# Antibody variants against a CXXX repeat peptide modification system protein

The target is the CXXX repeat peptide modification system protein of Tissierella carlieri.

Target sequence: MWKLNGEEFKEIEDLFEKKIALKNLTKIVDADNQKLYDKLIKYYSKTVHQFNFWWDNMVKKYNWEMNN

Starting antibody Fv: VH: EVKLEESGGGLVQPGGSMKLSCAASGFKSNPVFYDWVRQSPEKGLEWVAEIDFLGDSPATNYAESVKGRFTISRDDSRSVVYLQMNNLKPEDTGIYYCTGNHLRYWGQGTTLTVSS VL: DIVLTQSPASLAVSLGQRATISCRASESVTKLGYSFLNWFQQKAGQPPKFLIYAASELYSGVPARFSGSGSGTDFSLIIHPVEEDDTAVYFCQQSLTDPPTFGGGTKLEIK

Co-folded model of the target and the binder:
């Protein structure tokens, strides 16, 4: 079972909500507005990278006994 | 002119495998988001899978009914999206559409029939 | 999963009249003032065609006689005036909550 402290839990919750919000914005912005769409995609990609990086670190920190 | 073109459908026995391809052309740049959507008389339109572009690795998501059996992938150098379908069931029968940019663009579909 | 219920299942409308198609969601598909509710048109033998996003925004190239309204759980597609070319099945679709889901469709016929 994952045991996150309160700060770790808040950080992943914030990143997850940001990821979802940015993806949702790509569904309601006209893709033909290329300047705005490209900005939105850039921020979405950055947030996904941050989320995956955080997730990988937590898996390594807590996953020793389950995968090895 | 934007075009999505599916291929690879056909008749397959239950438990079999099939790989669908989707060739994308005419986009100013490769779509970030691709989805597969299927359609049957029994279930109507049903979302199957999505894939988006991530620098190092794509993010994927699947309908519960296909998790563990289907794999979506993409090759942006060839502008192609794939759907690998394993352990096929009669319930998977339908027309499979390749879609882009949050279902804005649709191909003509390719038909999969899973029957003895 | 969010269930989208369309009504009526079919309707026949005279040329030039108004068609109204309803879509009701089992949960809100509106978040922070944005409705994640799309409409599609599917003619016989063709793939679905994207018409409306964000409940009321017309996609590029869609005629102004199509309009959408609603928020939360209740949405409508309005076609006025209907033209012979509008014979099709119309679907609503939500994209707020995974998995994305579709309505069962409404068949429109022009007399």

All the structures and binding outcomes we will look at are computed predictions, not measurements.

## Leucine in place of H:Phe33

With leucine in place of H:Phe33, the antibody is predicted to bind worse than the starting design. (H: and L: mark its heavy and light chains, each numbered sequentially; target residues have no prefix.) In CDR-H1, the phenylalanine lies against Lys23, Thr26, Ile41 and Tyr44. Leucine may be too small to span them, but this variant has no reliable pose to confirm that.

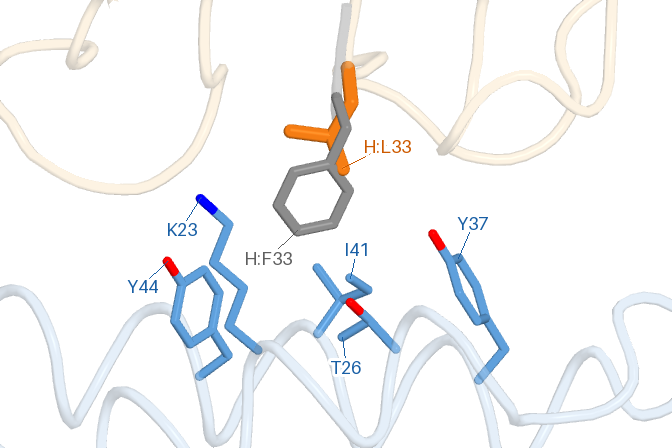
Leucine in place of H:Phe33, with the old side chain gray, the new one orange, and target Lys23, Thr26, Tyr37, Ile41 and Tyr44 blue. The close-ups each come from a single predicted structure, whose polar contacts are dashed; the text goes by what most predictions agree on, which may be fewer bonds.

## Serine in place of H:Lys28, asparagine in place of H:His102

Serine in place of H:Lys28 and asparagine in place of H:His102 together make a poorer predicted binder. The serine only grazes Gln34, where lysine had no lasting contact. In CDR-H3, asparagine still hydrogen-bonds to Thr26 but lacks the histidine ring's packing against Thr26 and Lys27. That loss may matter, though we cannot separate the two changes.

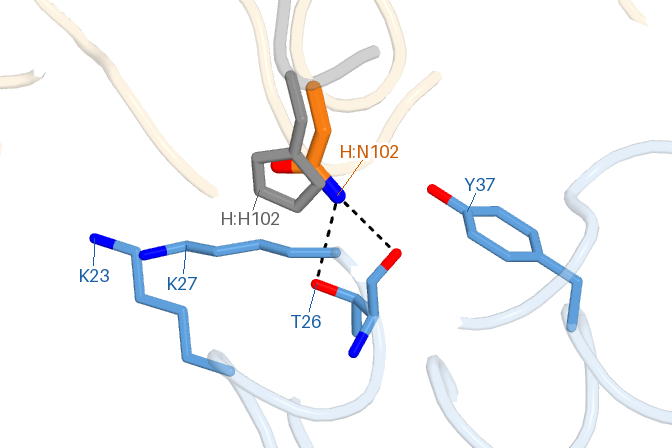
Asparagine in place of H:His102, near target Lys23, Thr26 and Lys27.

## Glutamate in place of H:Arg104, methionine in place of L:Tyr53

Glutamate in place of H:Arg104, with methionine in place of L:Tyr53, is predicted to be neutral. Arginine's hydrogen bond to the Lys27 backbone goes, as does the framework tyrosine's packing on Ile28. New contacts elsewhere, including a salt bridge from L:Asp98 to Lys23, may compensate. We keep the starting design.

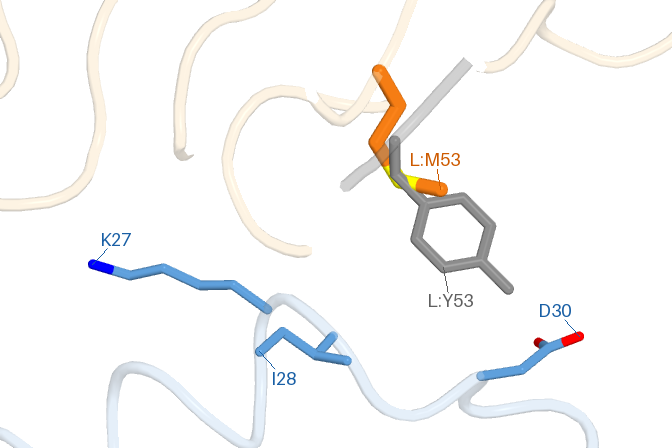
Methionine in place of L:Tyr53, near target Lys27, Ile28 and Asp30.

## Valine in place of H:Leu54, arginine in place of L:Lys31

Predicted binding stays about the same with valine in place of H:Leu54 and arginine in place of L:Lys31. The shorter valine in CDR-H2 no longer reaches Val48, and arginine loses lysine's faint touch on Glu17. Neither contact seems essential at this stage, and we keep neither change.

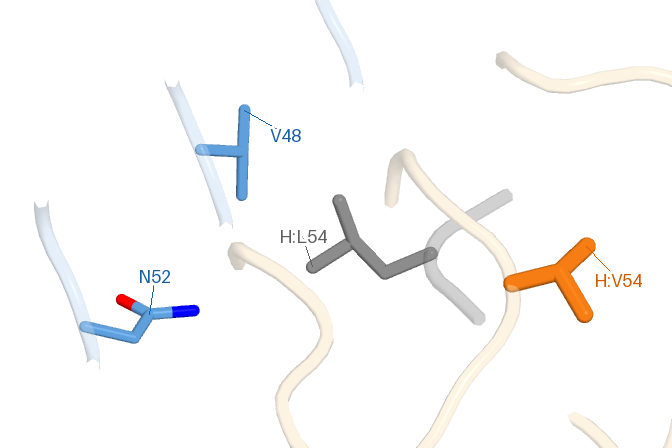
Valine in place of H:Leu54, near target Val48 and Asn52.

## Lysine in place of L:Glu57

Lysine in place of L:Glu57 is predicted to improve binding. This CDR-L2 glutamate has no stable contact with the target. Lysine forms a salt bridge with Asp30 and a hydrogen bond to the Ile28 backbone, so a positive charge appears to suit the edge of this acidic loop. This becomes the best design so far.

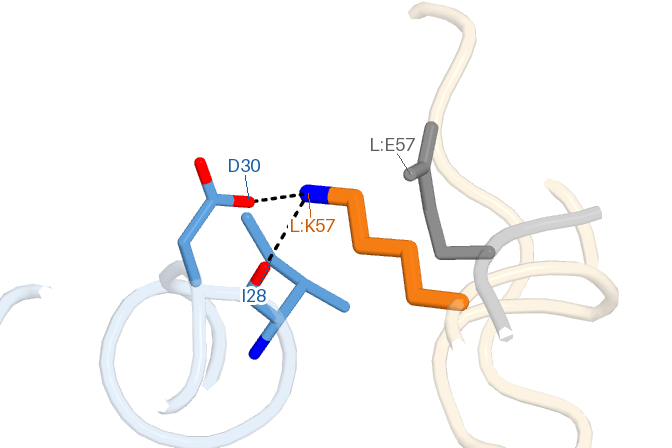
Lysine in place of L:Glu57, with target Ile28 and Asp30.

## Glutamate in place of H:Asp52

Next, glutamate in place of H:Asp52 is predicted to boost binding, and we carry it forward. Both acids in this CDR-H2 position pair with Lys23, and both hydrogen-bond to Tyr44 and rest against it. The extra carbon may let the interface settle differently: H:Asp56 meets His49 and L:Ser60 bonds to Asp32. But H:Phe33 leaves Ile41 and L:Lys57 loses both its bonds, so the contacts do not clearly explain the gain.

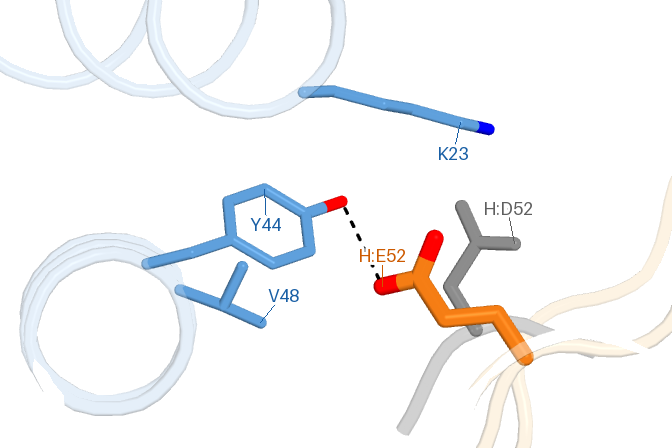
Glutamate in place of H:Asp52, with target Lys23, Tyr44 and Val48.

## Glutamine in place of H:Leu54

Glutamine in place of H:Leu54 is predicted to impair binding. In the best design so far, leucine now covers Tyr44, Ser45 and Val48 along a target helix. Glutamine retains only Val48 and adds a hydrogen bond to Asn52, while H:Asp56 leaves His49. One polar bond seems a poor exchange for that packing.

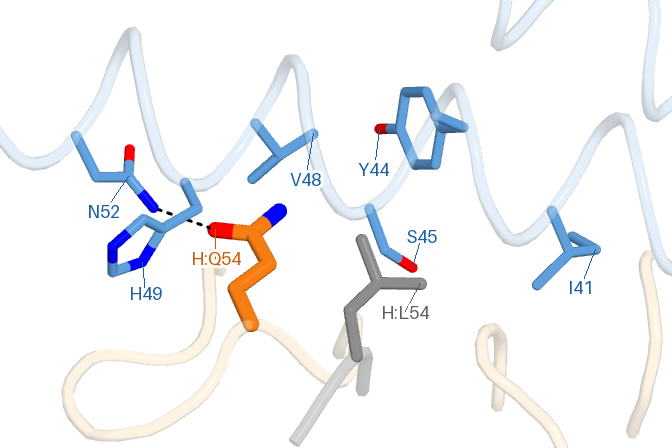
Glutamine in place of H:Leu54, near target Tyr44, Ser45, Val48 and Asn52.

## Tyrosine in place of H:Asn101, phenylalanine in place of L:Tyr34

Tyrosine in place of H:Asn101 and phenylalanine in place of L:Tyr34 leave predicted binding essentially unchanged. The CDR-H3 tyrosine leans on Tyr37, which asparagine only brushes, and the CDR-L1 phenylalanine reaches Leu25 as well as Ile28. The extra packing brings no evident benefit, and we leave both changes behind.

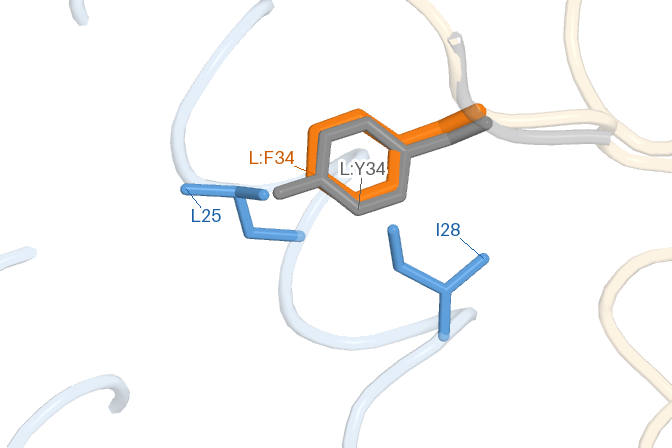
Phenylalanine in place of L:Tyr34, with target Leu25 and Ile28.

## Phenylalanine in place of L:Tyr34 alone

By itself, phenylalanine in place of L:Tyr34 is predicted to be neutral. The ring again adds Leu25 to its contact with Ile28. Apparently neither that contact nor the tyrosine hydroxyl counts for much, and the tyrosine stays.

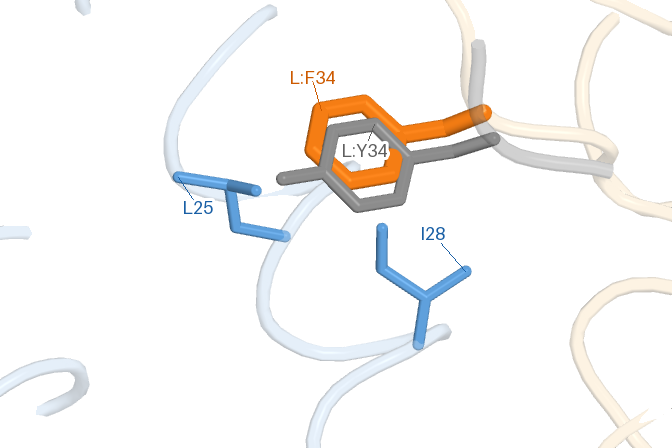
Phenylalanine in place of L:Tyr34 as a single change, beside target Leu25 and Ile28.

## Tryptophan in place of H:Phe33, glycine in place of L:Tyr34

Tryptophan in place of H:Phe33, with glycine in place of L:Tyr34, gives a better predicted binder. Phenylalanine by now touches only Lys23 and Tyr44; the larger indole also reaches Thr26 and Ile41, bridging two helices. Glycine gives up nearly all contact with Ile28.

Elsewhere, L:Tyr53 engages Ala31 and L:Lys57 regains the Ile28 backbone, while H:Glu52 loses its salt bridge and L:Ser60 its bond to Asp32. The broader ring is a plausible cause, but glycine could also help by making room. Both changes enter the best design so far.

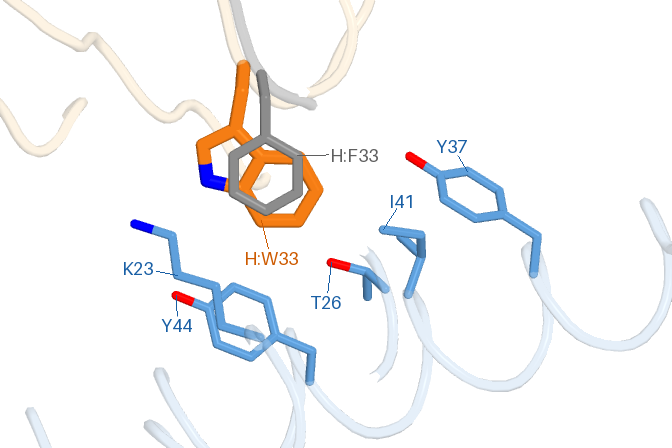
Tryptophan in place of H:Phe33, among target Lys23, Thr26, Ile41 and Tyr44.

## Tyrosine in place of L:Phe36

With tyrosine in place of L:Phe36, the design is predicted to bind about as well as before. Either ring in this CDR-L1 position sits against Asn24, Lys27 and Ile28, and the added hydroxyl finds no target partner. We keep phenylalanine.

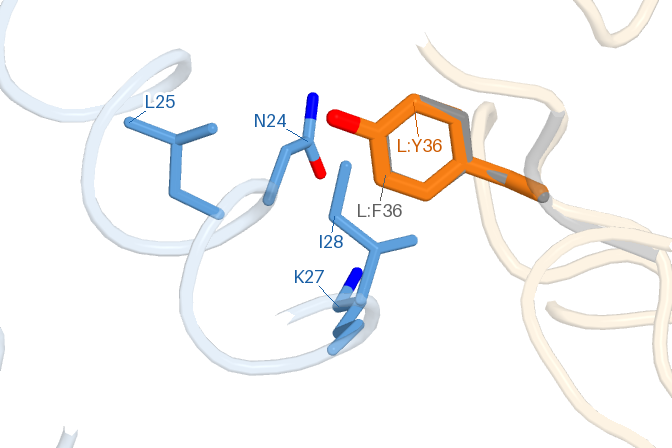
Tyrosine in place of L:Phe36, with target Asn24, Lys27 and Ile28.

## Isoleucine in place of H:Glu52

Isoleucine in place of H:Glu52 is predicted to diminish binding sharply. It cannot make glutamate's hydrogen bond to Tyr44, and it hardly reaches that residue or Lys23. H:Trp33 also comes away from Thr26, Ile41 and Tyr44, and new hydrogen bonds from H:Leu54 and H:His102 do not compensate. The acid may help seat its aromatic neighbor.

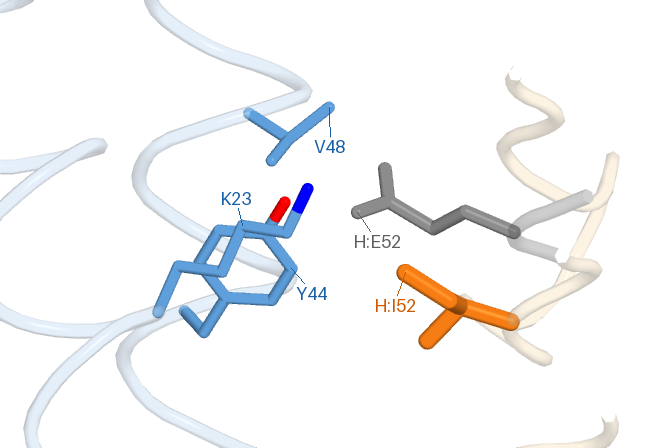
Isoleucine in place of H:Glu52, near target Lys23, Tyr44 and Val48.

## Tyrosine in place of H:Leu54

The variant with tyrosine in place of H:Leu54 is predicted to bind worse. The ring keeps Ser45 and Val48 but loses Tyr44, as glutamine did. Leucine's shape may be what lets it reach all three. The neutral result with valine came earlier, when leucine touched only Val48.

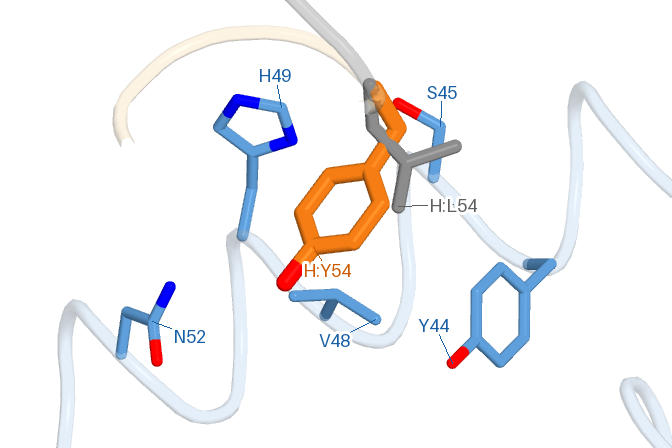
Tyrosine in place of H:Leu54, near target Tyr44, Ser45 and Val48.

## Glutamate in place of L:Tyr53

Glutamate in place of L:Tyr53 is predicted to be deleterious. The tyrosine now lies across Ile28, Asp30 and Ala31 and hydrogen-bonds to the Ala31 backbone. Glutamate loses all this and puts a negative charge beside Asp30, while L:Lys57 and L:Tyr59 each lose a contact. Repulsion probably contributes, since uncharged methionine was tolerated, albeit in an earlier design and with a second change.

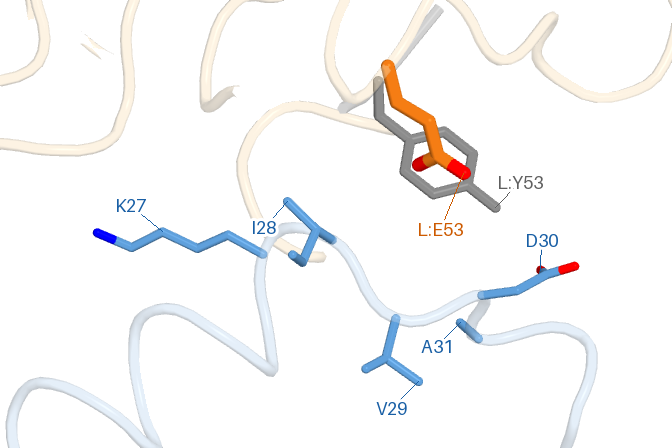
Glutamate in place of L:Tyr53, near target Ile28, Asp30 and Ala31.

## Arginine in place of H:His102

Arginine in place of H:His102 yields a poorer predicted binder. It still touches Lys27, but loses histidine's hydrogen bond and packing with Thr26 and brings positive charge close to Lys23 and Lys27. H:Arg104 also lets go of the Lys27 backbone. Together with the asparagine variant, this suggests a site suited to a compact, largely uncharged ring.

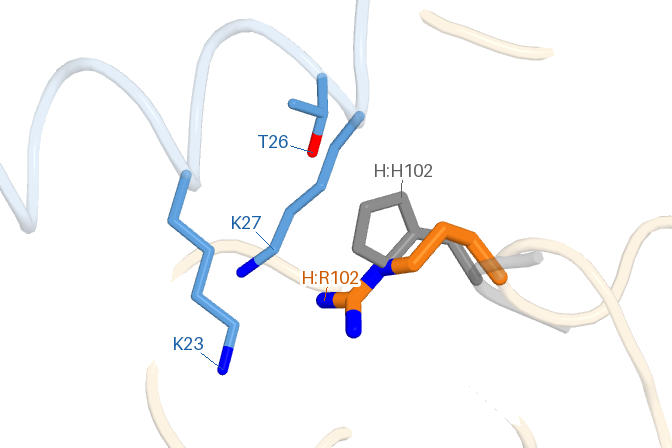
Arginine in place of H:His102, with target Lys23, Thr26 and Lys27.

## Tyrosines in place of L:Phe36 and L:Ser95

Tyrosines in place of both L:Phe36 and L:Ser95 are predicted to impair binding. In CDR-L3, L:Tyr95 keeps the hydrogen bond from its own backbone to Lys27 and adds packing on Lys27 and Ile28, while L:Tyr36 loses Lys27. Since L:Tyr36 alone is neutral, we can suspect the bulk at position 95, perhaps through crowding between the two rings.

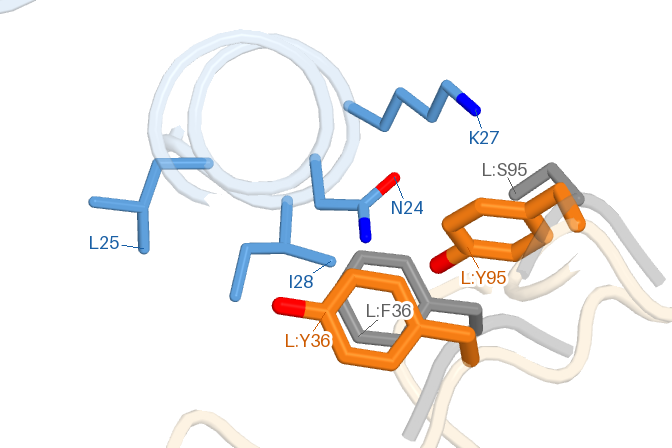
Tyrosines in place of L:Phe36 and L:Ser95, near target Asn24, Lys27 and Ile28.

## Glycine in place of H:Arg104

With glycine in place of H:Arg104, the design is predicted to bind far worse. The hydrogen bond to the Lys27 backbone disappears, L:Tyr53 leaves Ala31, and L:Lys57 loses the Ile28 backbone. The earlier glutamate variant also lacked arginine's bond yet was neutral, so that bond may not be the whole explanation. Glycine might loosen CDR-H3 and unsettle the neighboring light-chain contacts.

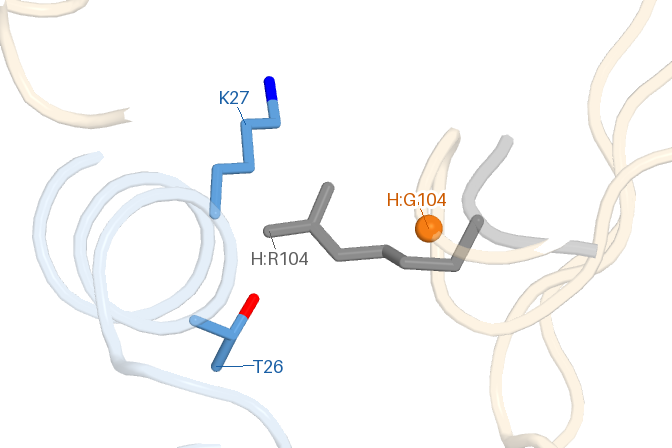
Glycine in place of H:Arg104, near target Thr26 and Lys27.

## Serine in place of H:Asn101

Serine in place of H:Asn101 is predicted to be neutral. It loses only a glancing contact with Tyr37. As the tyrosine variant also suggests, little seems to depend on this side chain, and we keep asparagine.

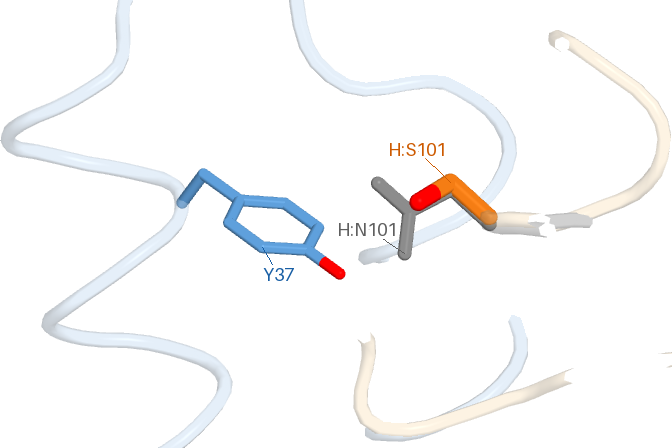
Serine in place of H:Asn101, near target Tyr37.

## The resulting design

The best design overall has tryptophan in place of H:Phe33, glutamate in place of H:Asp52, glycine in place of L:Tyr34 and lysine in place of L:Glu57. It is predicted to bind far better than the starting design, with moderate confidence in the modelled interface.

Final sequence: VH: EVKLEESGGGLVQPGGSMKLSCAASGFKSNPVWYDWVRQSPEKGLEWVAEIEFLGDSPATNYAESVKGRFTISRDDSRSVVYLQMNNLKPEDTGIYYCTGNHLRYWGQGTTLTVSS VL: DIVLTQSPASLAVSLGQRATISCRASESVTKLGGSFLNWFQQKAGQPPKFLIYAASKLYSGVPARFSGSGSGTDFSLIIHPVEEDDTAVYFCQQSLTDPPTFGGGTKLEIK

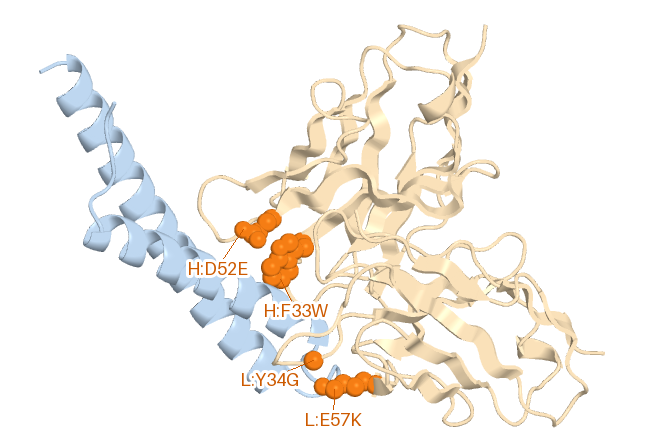
The whole final complex, with the target pale blue, the antibody pale orange and the changed side chains as orange spheres.

## What this target wants from a binder

On the helices, the predictions favor a large aromatic side chain at H:33 spanning Lys23, Thr26, Ile41 and Tyr44. Beside it they favor an acid at H:52, preferably glutamate, bonding to Tyr44, and leucine at H:54 lying along Tyr44, Ser45 and Val48. H:Glu50 pairs with Lys23 and H:Val32 covers Ile41, though neither was varied.

Around Thr26, Lys27 and Ile28, they favor histidine at H:102, arginine over glycine at H:104, an aromatic ring at L:36 and a small residue at L:95. At the loop holding Asp30 and Ala31, they favor tyrosine at L:53 and a positive charge at L:57, where lysine ends up bonded to both Asp30 and the Ile28 backbone.

They argue against positive charge between Lys23 and Lys27, negative charge beside Asp30, a smaller side chain at H:33 and a nonpolar one at H:52. Extra packing on Leu25 or Tyr37 brings no predicted gain, so more contact does not by itself make a better design.